# An antibody Fv against a MafI family immunity protein, one substitution at a time

The starting design is an antibody Fv that sits across a mostly helical, strongly acidic face of a MafI family immunity protein from Thermomonosporaceae.

Target sequence: MNLFRTHEDYIELRRWESRLAALLESLADRLDIAEREDAAEYLAHGESGLLIEFVADWIGEDERPITDEERAVLLALAGELDEQVRDRVARSLSPPGGAGGL

Starting design: VH: QVQLQQSGPRLVRPSQTLSLTCAISGDSVTKYFVAWSWIRQSPSRGLEWLGRTSYRSSWYDDYAVSVKSRITVNPDTSRNQFTLQLNSVTPEDTALYYCARQSFGRKEGYHAFAYWGQGTLVTVSS VL: QSALTQPASVSGSPGQSITISCTGTSSVNIEVRGVSWYQQHPDKAPKVLLYEDSTRASGVSSRFSGSKSGNTASLTISGLQAEDQADYHCSSYPNPASHVFGGGTKLTVL

In silico complex, binder last:
């Protein structure tokens, strides 16, 4: 994702990436070794947007614990990429029942 | 109960395009936490994963390096199916082709294939 | 050469236990990434037995068990029965955007 083309754009990308790294550190004990290895691979290849969707899927599919703050950060990072990404993440984090909201 | 039903021609001439269809019942091609894969099997190569498509915020495709220049996997939401297209086939593409649902969640195994189609033997010969 | 190495064949007698190995290569590190196991009878699609090294799929007999040590995974079949005669495949992945299978092992029940 290339939202920025100036020096200010570069700083915003670094801040976004720092927030993602902090979120992953906060969630680390909710991810197993294979998932953490896959996350590192996605980051190394510039696939941070895809990684956000996978993190939401991993947490949501197994109903893993997530704090309100972690949820809010995940949704915010997703929304700054694209509203469709945010909507996808929101559905993945919906309560059990497979369909999300009513 | 999820079922995958394959269809397509069994004989394809060299240089043509191999096209196979996998119809899904009991599930949606846009289901979260899964991918829709094609896998083939031959005596010389055993089971060989070819590629997949998956739905998240958009459609994402992943293809094996060995076929990446020739393969396309296409979802069809209106018919609830997905297809394999393999271009420029040679006799080395003769194989038993399977579609399968791959899990990205932990309930059916991370990256595992719990549901398979019945298989389609495709012969590439002149 | 297959990215996951399995013996070509193994054999055992009814009632015995047998073990089939699956060893990763330089391209597929199964020490950190999970291994799945599939049973395939003649003219049938593969059927998942185990995933994530040792978790049995729904409906799979407890006679099937899995383990992993280092870069080698093992499928063990205890109380061997005639219907266990089949091909067995392991799988894993070198990166999250791909997938690979072992060369397969033919189990013969004597």
């Amino acid at each position: 994702m290339n939202l920025f083309r100036t020096h200010e754009d570069y700083i915003e990308l670094r801040r976004w990436e720092s927030r993602l790294a902090a979120l992953l550190e906060s969630l680390a004990d909710r991810l197993d070794i294979a998932e953490r290895e896959d996350a590192a691979e996605y980051l190394a290849h510039g696939e941070s947007g895809l990684l956000i969707e996978f993190v939401a899927d991993w947490i949501g599919e197994d109903e893993r614990p997530i704090t309100d703050e972690e949820r809010a950060v995940l949704l915010a990072l997703a929304g700054e990429l694209d509203e469709q990404v945010r909507d996808r993440v929101a559905r993945s984090l919906s309560p059990p029942g497979g369909a999300g909201g009513l | 109960q999820v079922q995958l039903q394959q269809s397509g021609p069994r004989l394809v001439r060299p240089s043509q395009t191999l096209s196979l269809t996998c119809a899904i019942s009991g599930d949606s091609v846009t289901k979260y936490f899964v991918a829709w894969s094609w896998i083939r099997q031959s005596p010389s190569r055993g089971l060989e994963w070819l590629g997949r498509t998956s739905y998240r915020s958009s459609w994402y495709d992943d293809y094996a390096v060995s076929v990446k220049s020739r393969i396309t996997v296409n979802p069809d939401t209106s018919r609830n199916q997905f297809t394999l297209q393999l271009n420029s086939v040679t006799p080395e593409d003769t194989a038993l082709y399977y579609c399968a649902r791959q899990s990205f969640g932990r309930k059916e195994g991370y990256h595992a294939f719990a549901y398979w189609g019945q298989g389609t033997l495709v012969t590439v010969s002149s | 050469q297959s990215a996951l190495t399995q013996p070509a064949s193994v054999s055992g007698s009814p009632g015995q236990s047998i073990t089939i190995s699956c060893t990763g290569t330089s391209s597929v590190n199964i020490e950190v990434r999970g291994v799945s196991w599939y049973q395939q009878h003649p003219d049938k699609a593969p059927k998942v037995l185990l995933y994530e090294d040792s978790t049995r799929a729904s409906g799979v007999s407890s006679r099937f068990s899995g383990s992993k040590s280092g870069n080698t995974a093992s499928l063990t079949i205890s109380g061997l029965q005639a219907e266990d005669q089949a091909d067995y495949h392991c799988s894993s992945y070198p990166n999250p955007a791909s997938h690979v299978f072992g060369g397969g092992t033919k189990l013969t029940v004597l």

Numbering is sequential along each chain, not by an antibody scheme, and binder residues are marked VH or VL. The VL loops lie along the target helix running from I33 to Y42. CDR-H1 and CDR-H2 cover the target from L50 to E61 and reach toward R88, with CDR-H3 bridging the two regions.

Every structure and every effect on binding here is a computed prediction, not a measurement. Each step makes a substitution in the parent, meaning the best design so far, and is compared with it.

## CDR-L1 and CDR-H2

Q: How does VL R33Y stack up against the parent on binding?

A: It is predicted to fall far behind. VL R33 forms a salt bridge with target D38, which a neutral tyrosine cannot do. The variant has no reliable modelled pose, so blaming the lost charge is an inference.

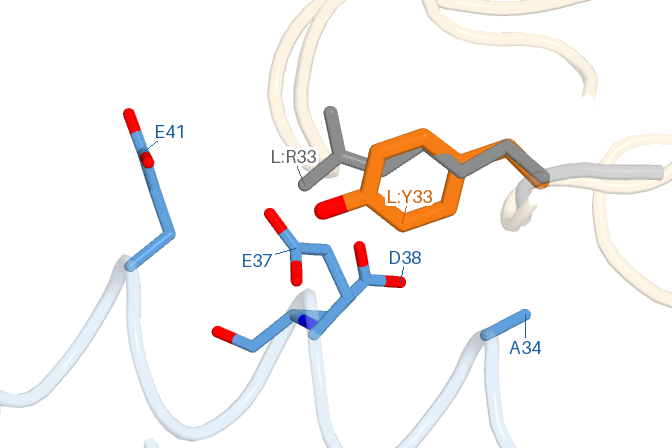
VL R33Y laid onto the parent's pose, with the old side chain gray, the new one orange, and target A34, E37, D38 and E41 blue. In every panel, a dashed line is a polar contact in that particular model; the description keeps to bonds found in a majority of the models.

Q: Is the VH R56W variant a stronger binder than the parent, or a weaker one?

A: A much weaker one, by prediction. VH R56 rests against target L50, E53 and F54 and has a backbone hydrogen bond with target R88. Tryptophan's placement is uncertain, but its rigid double ring may be too bulky for this space.

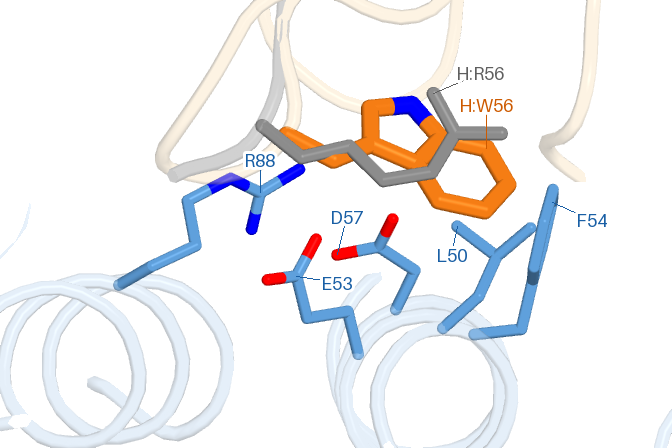
VH R56W laid onto the parent's pose, near target L50, E53, F54 and R88.

Q: Does VH S57K compromise recognition of the target?

A: Yes, predicted recognition suffers badly. VH S57 hydrogen-bonds to target E53 and touches target V85. Lysine might seem a natural partner for glutamate, but the variant finds no convincing pose, perhaps because only a short side chain fits here.

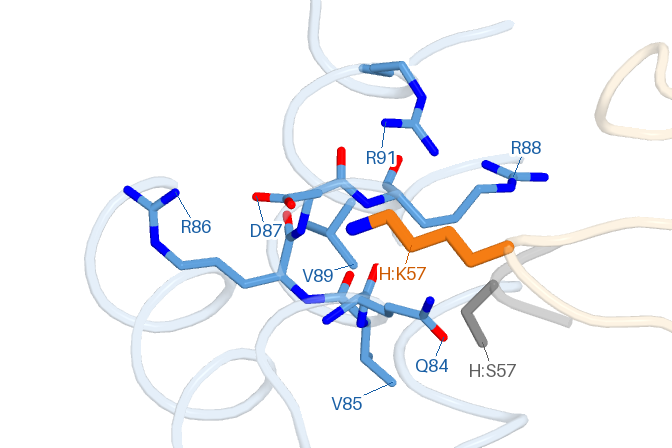
VH S57K laid onto the parent's pose, near target V85, R88 and R91.

## CDR-H3 and neighboring CDR-L3

Q: True or false: the VH R106N variant binds less tightly than the parent.

A: True, and the computed loss is large. VH R106 forms salt bridges with target D32 and E35, makes a backbone hydrogen bond with E61 and touches D62. The variant cannot be placed with confidence. Losing the salt bridges probably outweighs any relief from the like charge of nearby target R64.

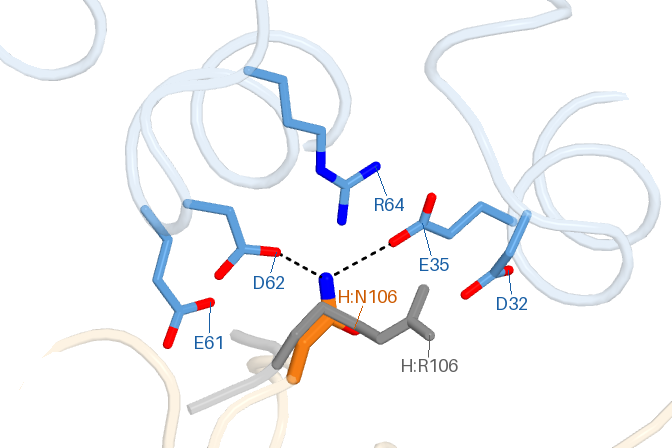
VH R106N with target D32, E35, E61, D62 and R64.

Q: Would VH Y110F bind better or worse than the parent?

A: Far worse, the prediction says. VH Y110 nestles against target A34, E35, D38 and W58 and hydrogen-bonds to D38. Phenylalanine removes only the hydroxyl, which suggests that this bond matters, although the variant's own contacts are unresolved.

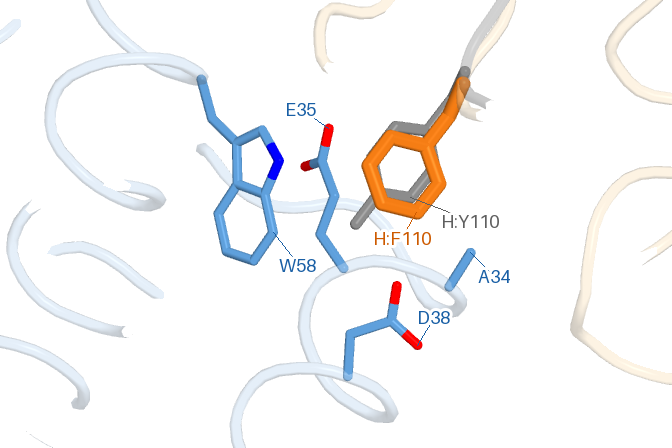
VH Y110F laid onto the parent's pose, among target A34, E35, D38 and W58.

Q: Where does VH Y110N stand relative to the parent?

A: Behind it in predicted binding. Asparagine gives up the ring that lies against target A34 and W58. The drop is milder than with phenylalanine, possibly because a polar amide is a better neighbor for target D38, but there is no dependable pose to confirm that.

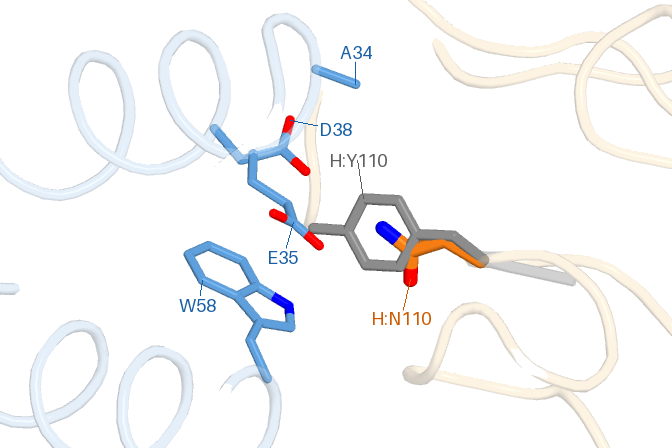
VH Y110N with target A34, E35, D38 and W58.

Q: Which better describes the VH H111K variant: stronger than the parent, or weaker?

A: Much weaker, as modelled. VH H111 only grazes target D38, and the lysine variant has no settled placement. The contacts do not explain so large a loss.

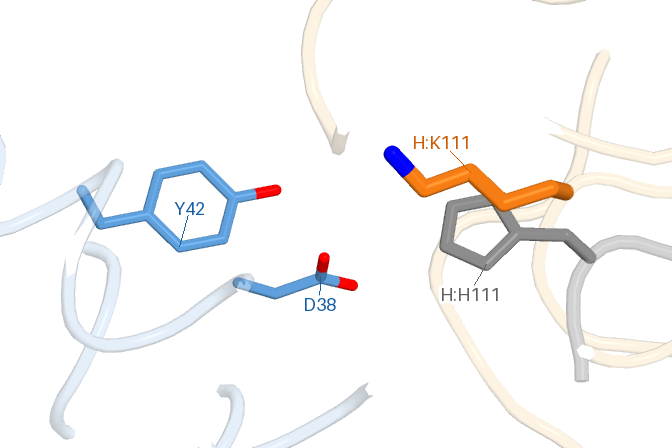
VH H111K beside target D38 and Y42.

Q: Does VL Y93K compromise recognition?

A: Yes, severely, according to the prediction. VL Y93 leans on target D38 and hydrogen-bonds to it. Lysine could in principle pair with that acid, yet no trustworthy pose emerges. A flexible chain may be a poor replacement for the shape of the ring.

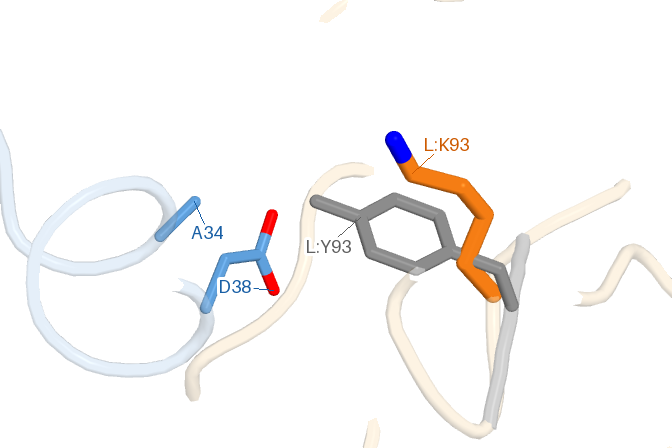
VL Y93K laid onto the parent's pose, beside target A34 and D38.

Q: True or false: VL N95L loosens the parent's hold on the target.

A: True, predicted binding is far weaker. VL N95 lies against target E41, while the leucine's position is uncertain. A greasy side chain may be unwelcome beside that charge, or the asparagine may help shape the loop.

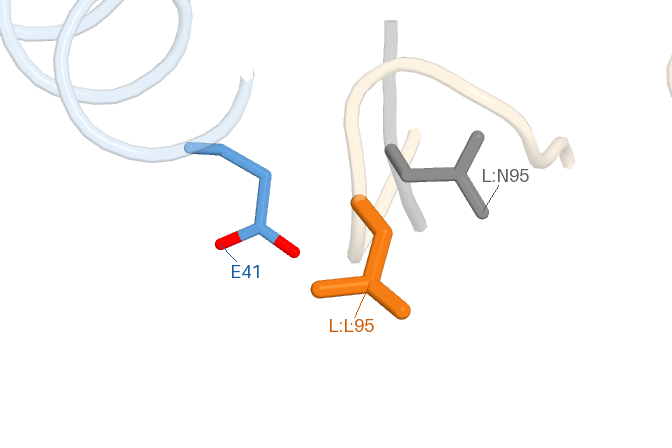
VL N95L beside target E41.

Q: Would the VH Y110V variant bind better or worse than the parent?

A: It is expected to bind far worse. Valine offers neither tyrosine's broad contact with target A34, E35 and W58 nor its hydrogen bond to D38, and the pose is again unreliable. Together, the substitutions here suggest that both ring and hydroxyl count.

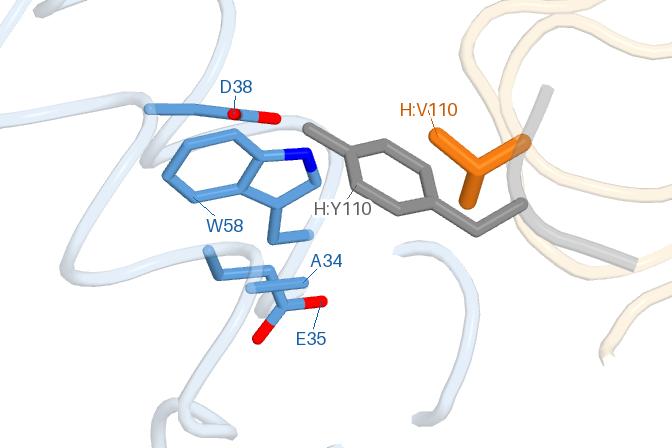
VH Y110V with target A34, E35, D38 and W58.

Q: How does VL Y93F compare with the parent?

A: It trails in predicted binding, so the starting design remains the parent. Without its hydroxyl, the ring loses both its hydrogen bond and its packing with target D38, and touches target A34 instead. VH H111 gains a hydrogen bond to target D38 and VH R56 a salt bridge with target E53, but apparently these do not compensate.

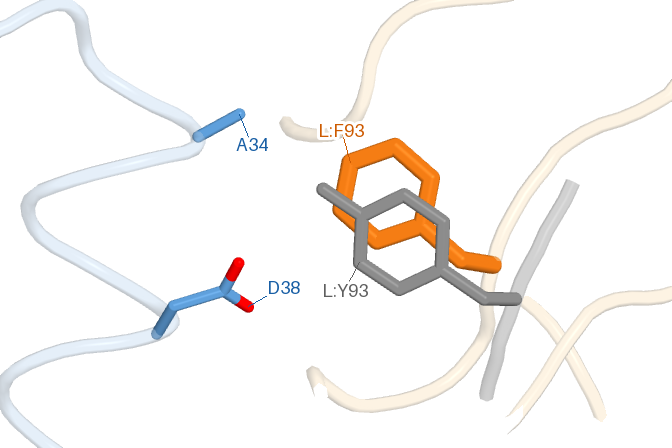
VL Y93F beside target A34 and D38.

## The tip of CDR-L3

Q: Does VL A97F make a stronger binder than the parent, or a weaker one?

A: A stronger one, by prediction, and it becomes the new parent. Alanine has no consistent contact with the target, whereas phenylalanine reaches target E41, Y42 and H45. The ring plausibly helps by covering an unused, partly aromatic patch. Elsewhere, VH F33 picks up contact with target E53, while VH S57 loses its hydrogen bond to that residue.

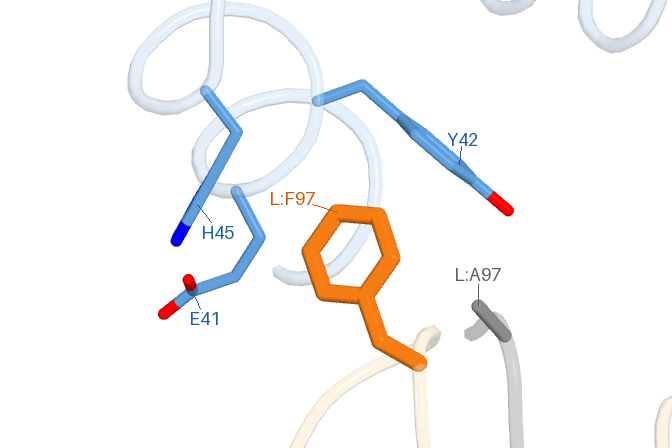
VL A97F with target E41, Y42 and H45.

Q: Does VL P96L compromise recognition?

A: No, predicted recognition is about the same, and the parent keeps its proline. Both residues sit against target D38, E41 and Y42. Leucine adds a backbone hydrogen bond with target E41, and VL R33 gains a salt bridge to the same acid. However, VH Y110 loses its packing against target D38, and VL F97 its contact with target Y42, so gains and losses may cancel.

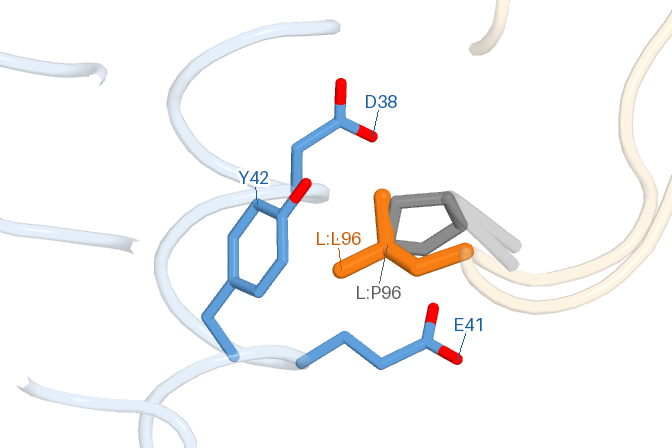
VL P96L with target D38, E41 and Y42.

## Back to CDR-H2 and CDR-L1

Q: True or false: the VH R56Y variant binds less tightly than the parent.

A: False, it is predicted to bind more tightly, and the substitution is carried forward. In this parent, arginine contacts target L50, E53 and F54 and forms a salt bridge with E53. Tyrosine keeps L50 and F54 without the salt bridge, and VH Y60 gains contact with target E47. A single ring may suit this hydrophobic patch where the larger tryptophan, tried in the starting design, does not.

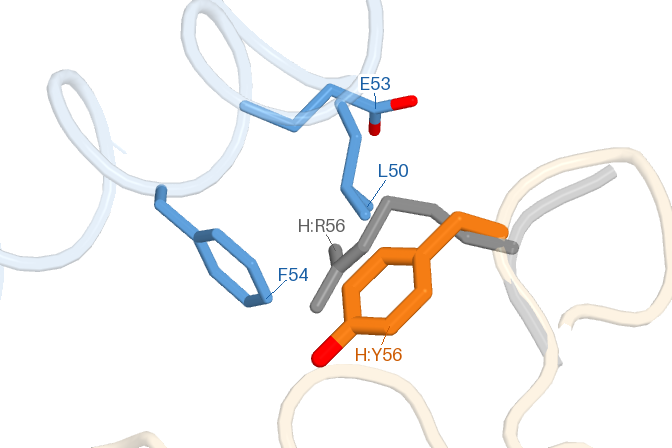
VH R56Y with target L50, E53 and F54.

Q: Would VH S58R bind better or worse than the parent?

A: Better, as computed, and this variant becomes the parent. Serine makes no lasting target contact, and arginine only brushes target E47. VH F104 also gains a backbone hydrogen bond with target W58. Attraction to the acidic surface may contribute, since the direct contact explains little.

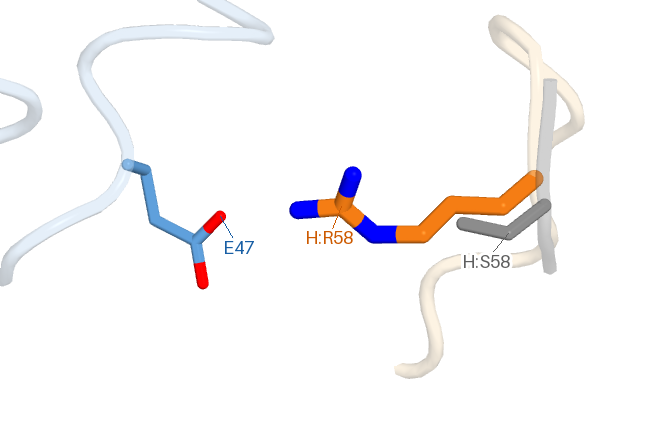
VH S58R beside target E47.

Q: How does VL V32M stack up against the parent?

A: Roughly level in predicted binding, so valine stays. Either side chain rests on target I33 and E37. Methionine's backbone hydrogen-bonds to that of target A34, and VH H111 gains a hydrogen bond to target D38, but these additions bring no clear benefit.

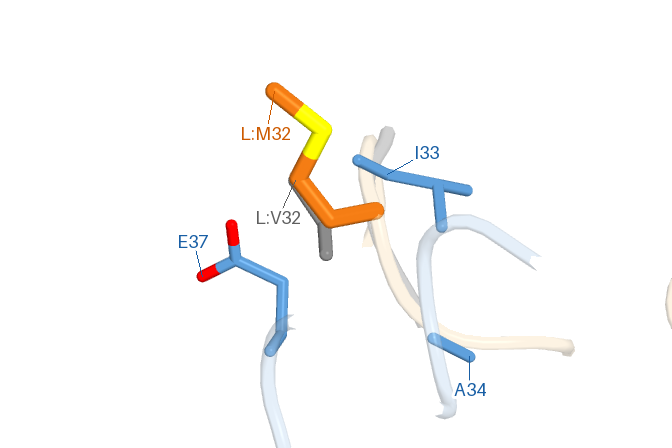
VL V32M with target I33, A34 and E37.

## The whole interface

The best design overall carries VL A97F and VH R56Y/S58R. Its predicted binding is far better than the starting design's, and its interface is modelled with confidence. In this model, VH Y56 lies against target L50, E53, F54 and D57 and hydrogen-bonds to D57, while VH S57 again bonds to target E53.

Final design: VH: QVQLQQSGPRLVRPSQTLSLTCAISGDSVTKYFVAWSWIRQSPSRGLEWLGRTSYYSRWYDDYAVSVKSRITVNPDTSRNQFTLQLNSVTPEDTALYYCARQSFGRKEGYHAFAYWGQGTLVTVSS VL: QSALTQPASVSGSPGQSITISCTGTSSVNIEVRGVSWYQQHPDKAPKVLLYEDSTRASGVSSRFSGSKSGNTASLTISGLQAEDQADYHCSSYPNPFSHVFGGGTKLTVL

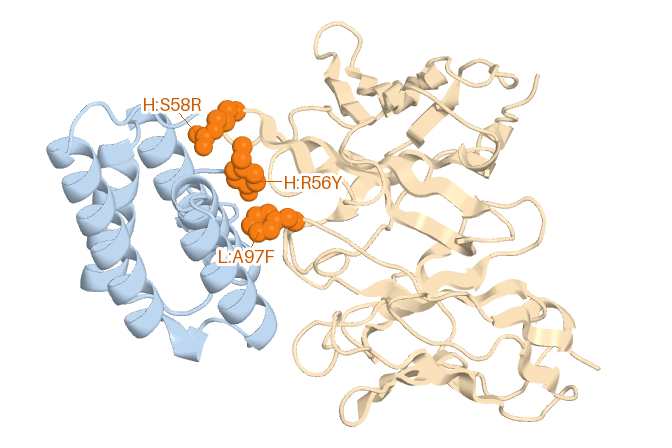
The final complex, with the target pale blue, the binder pale orange, and the side chains from VL A97F and VH R56Y/S58R as orange spheres.

## What this target wants from a binder

The predictions favor a polar core around target D38, with a salt bridge from VL R33 and hydrogen bonds from the tyrosines VH Y110 and VL Y93. Nearby, they favor keeping VH R106 paired with target D32 and E35.

On either side, they favor aromatic rings: phenylalanine at VL 97 against target Y42 and H45, and tyrosine at VH 56 against target L50 and F54. Arginine is preferred to serine at VH 58, near target E47. Methionine at VL 32 and leucine at VL 96 are tolerated without clear gain.

The predictions disfavor removing the core's hydroxyls or charges, putting tryptophan at VH 56, and putting leucine at VL 95. Positive charge also needs the right position: acidic as this target is, lysine at VH 57, VH 111 or VL 93 sharply weakens predicted binding.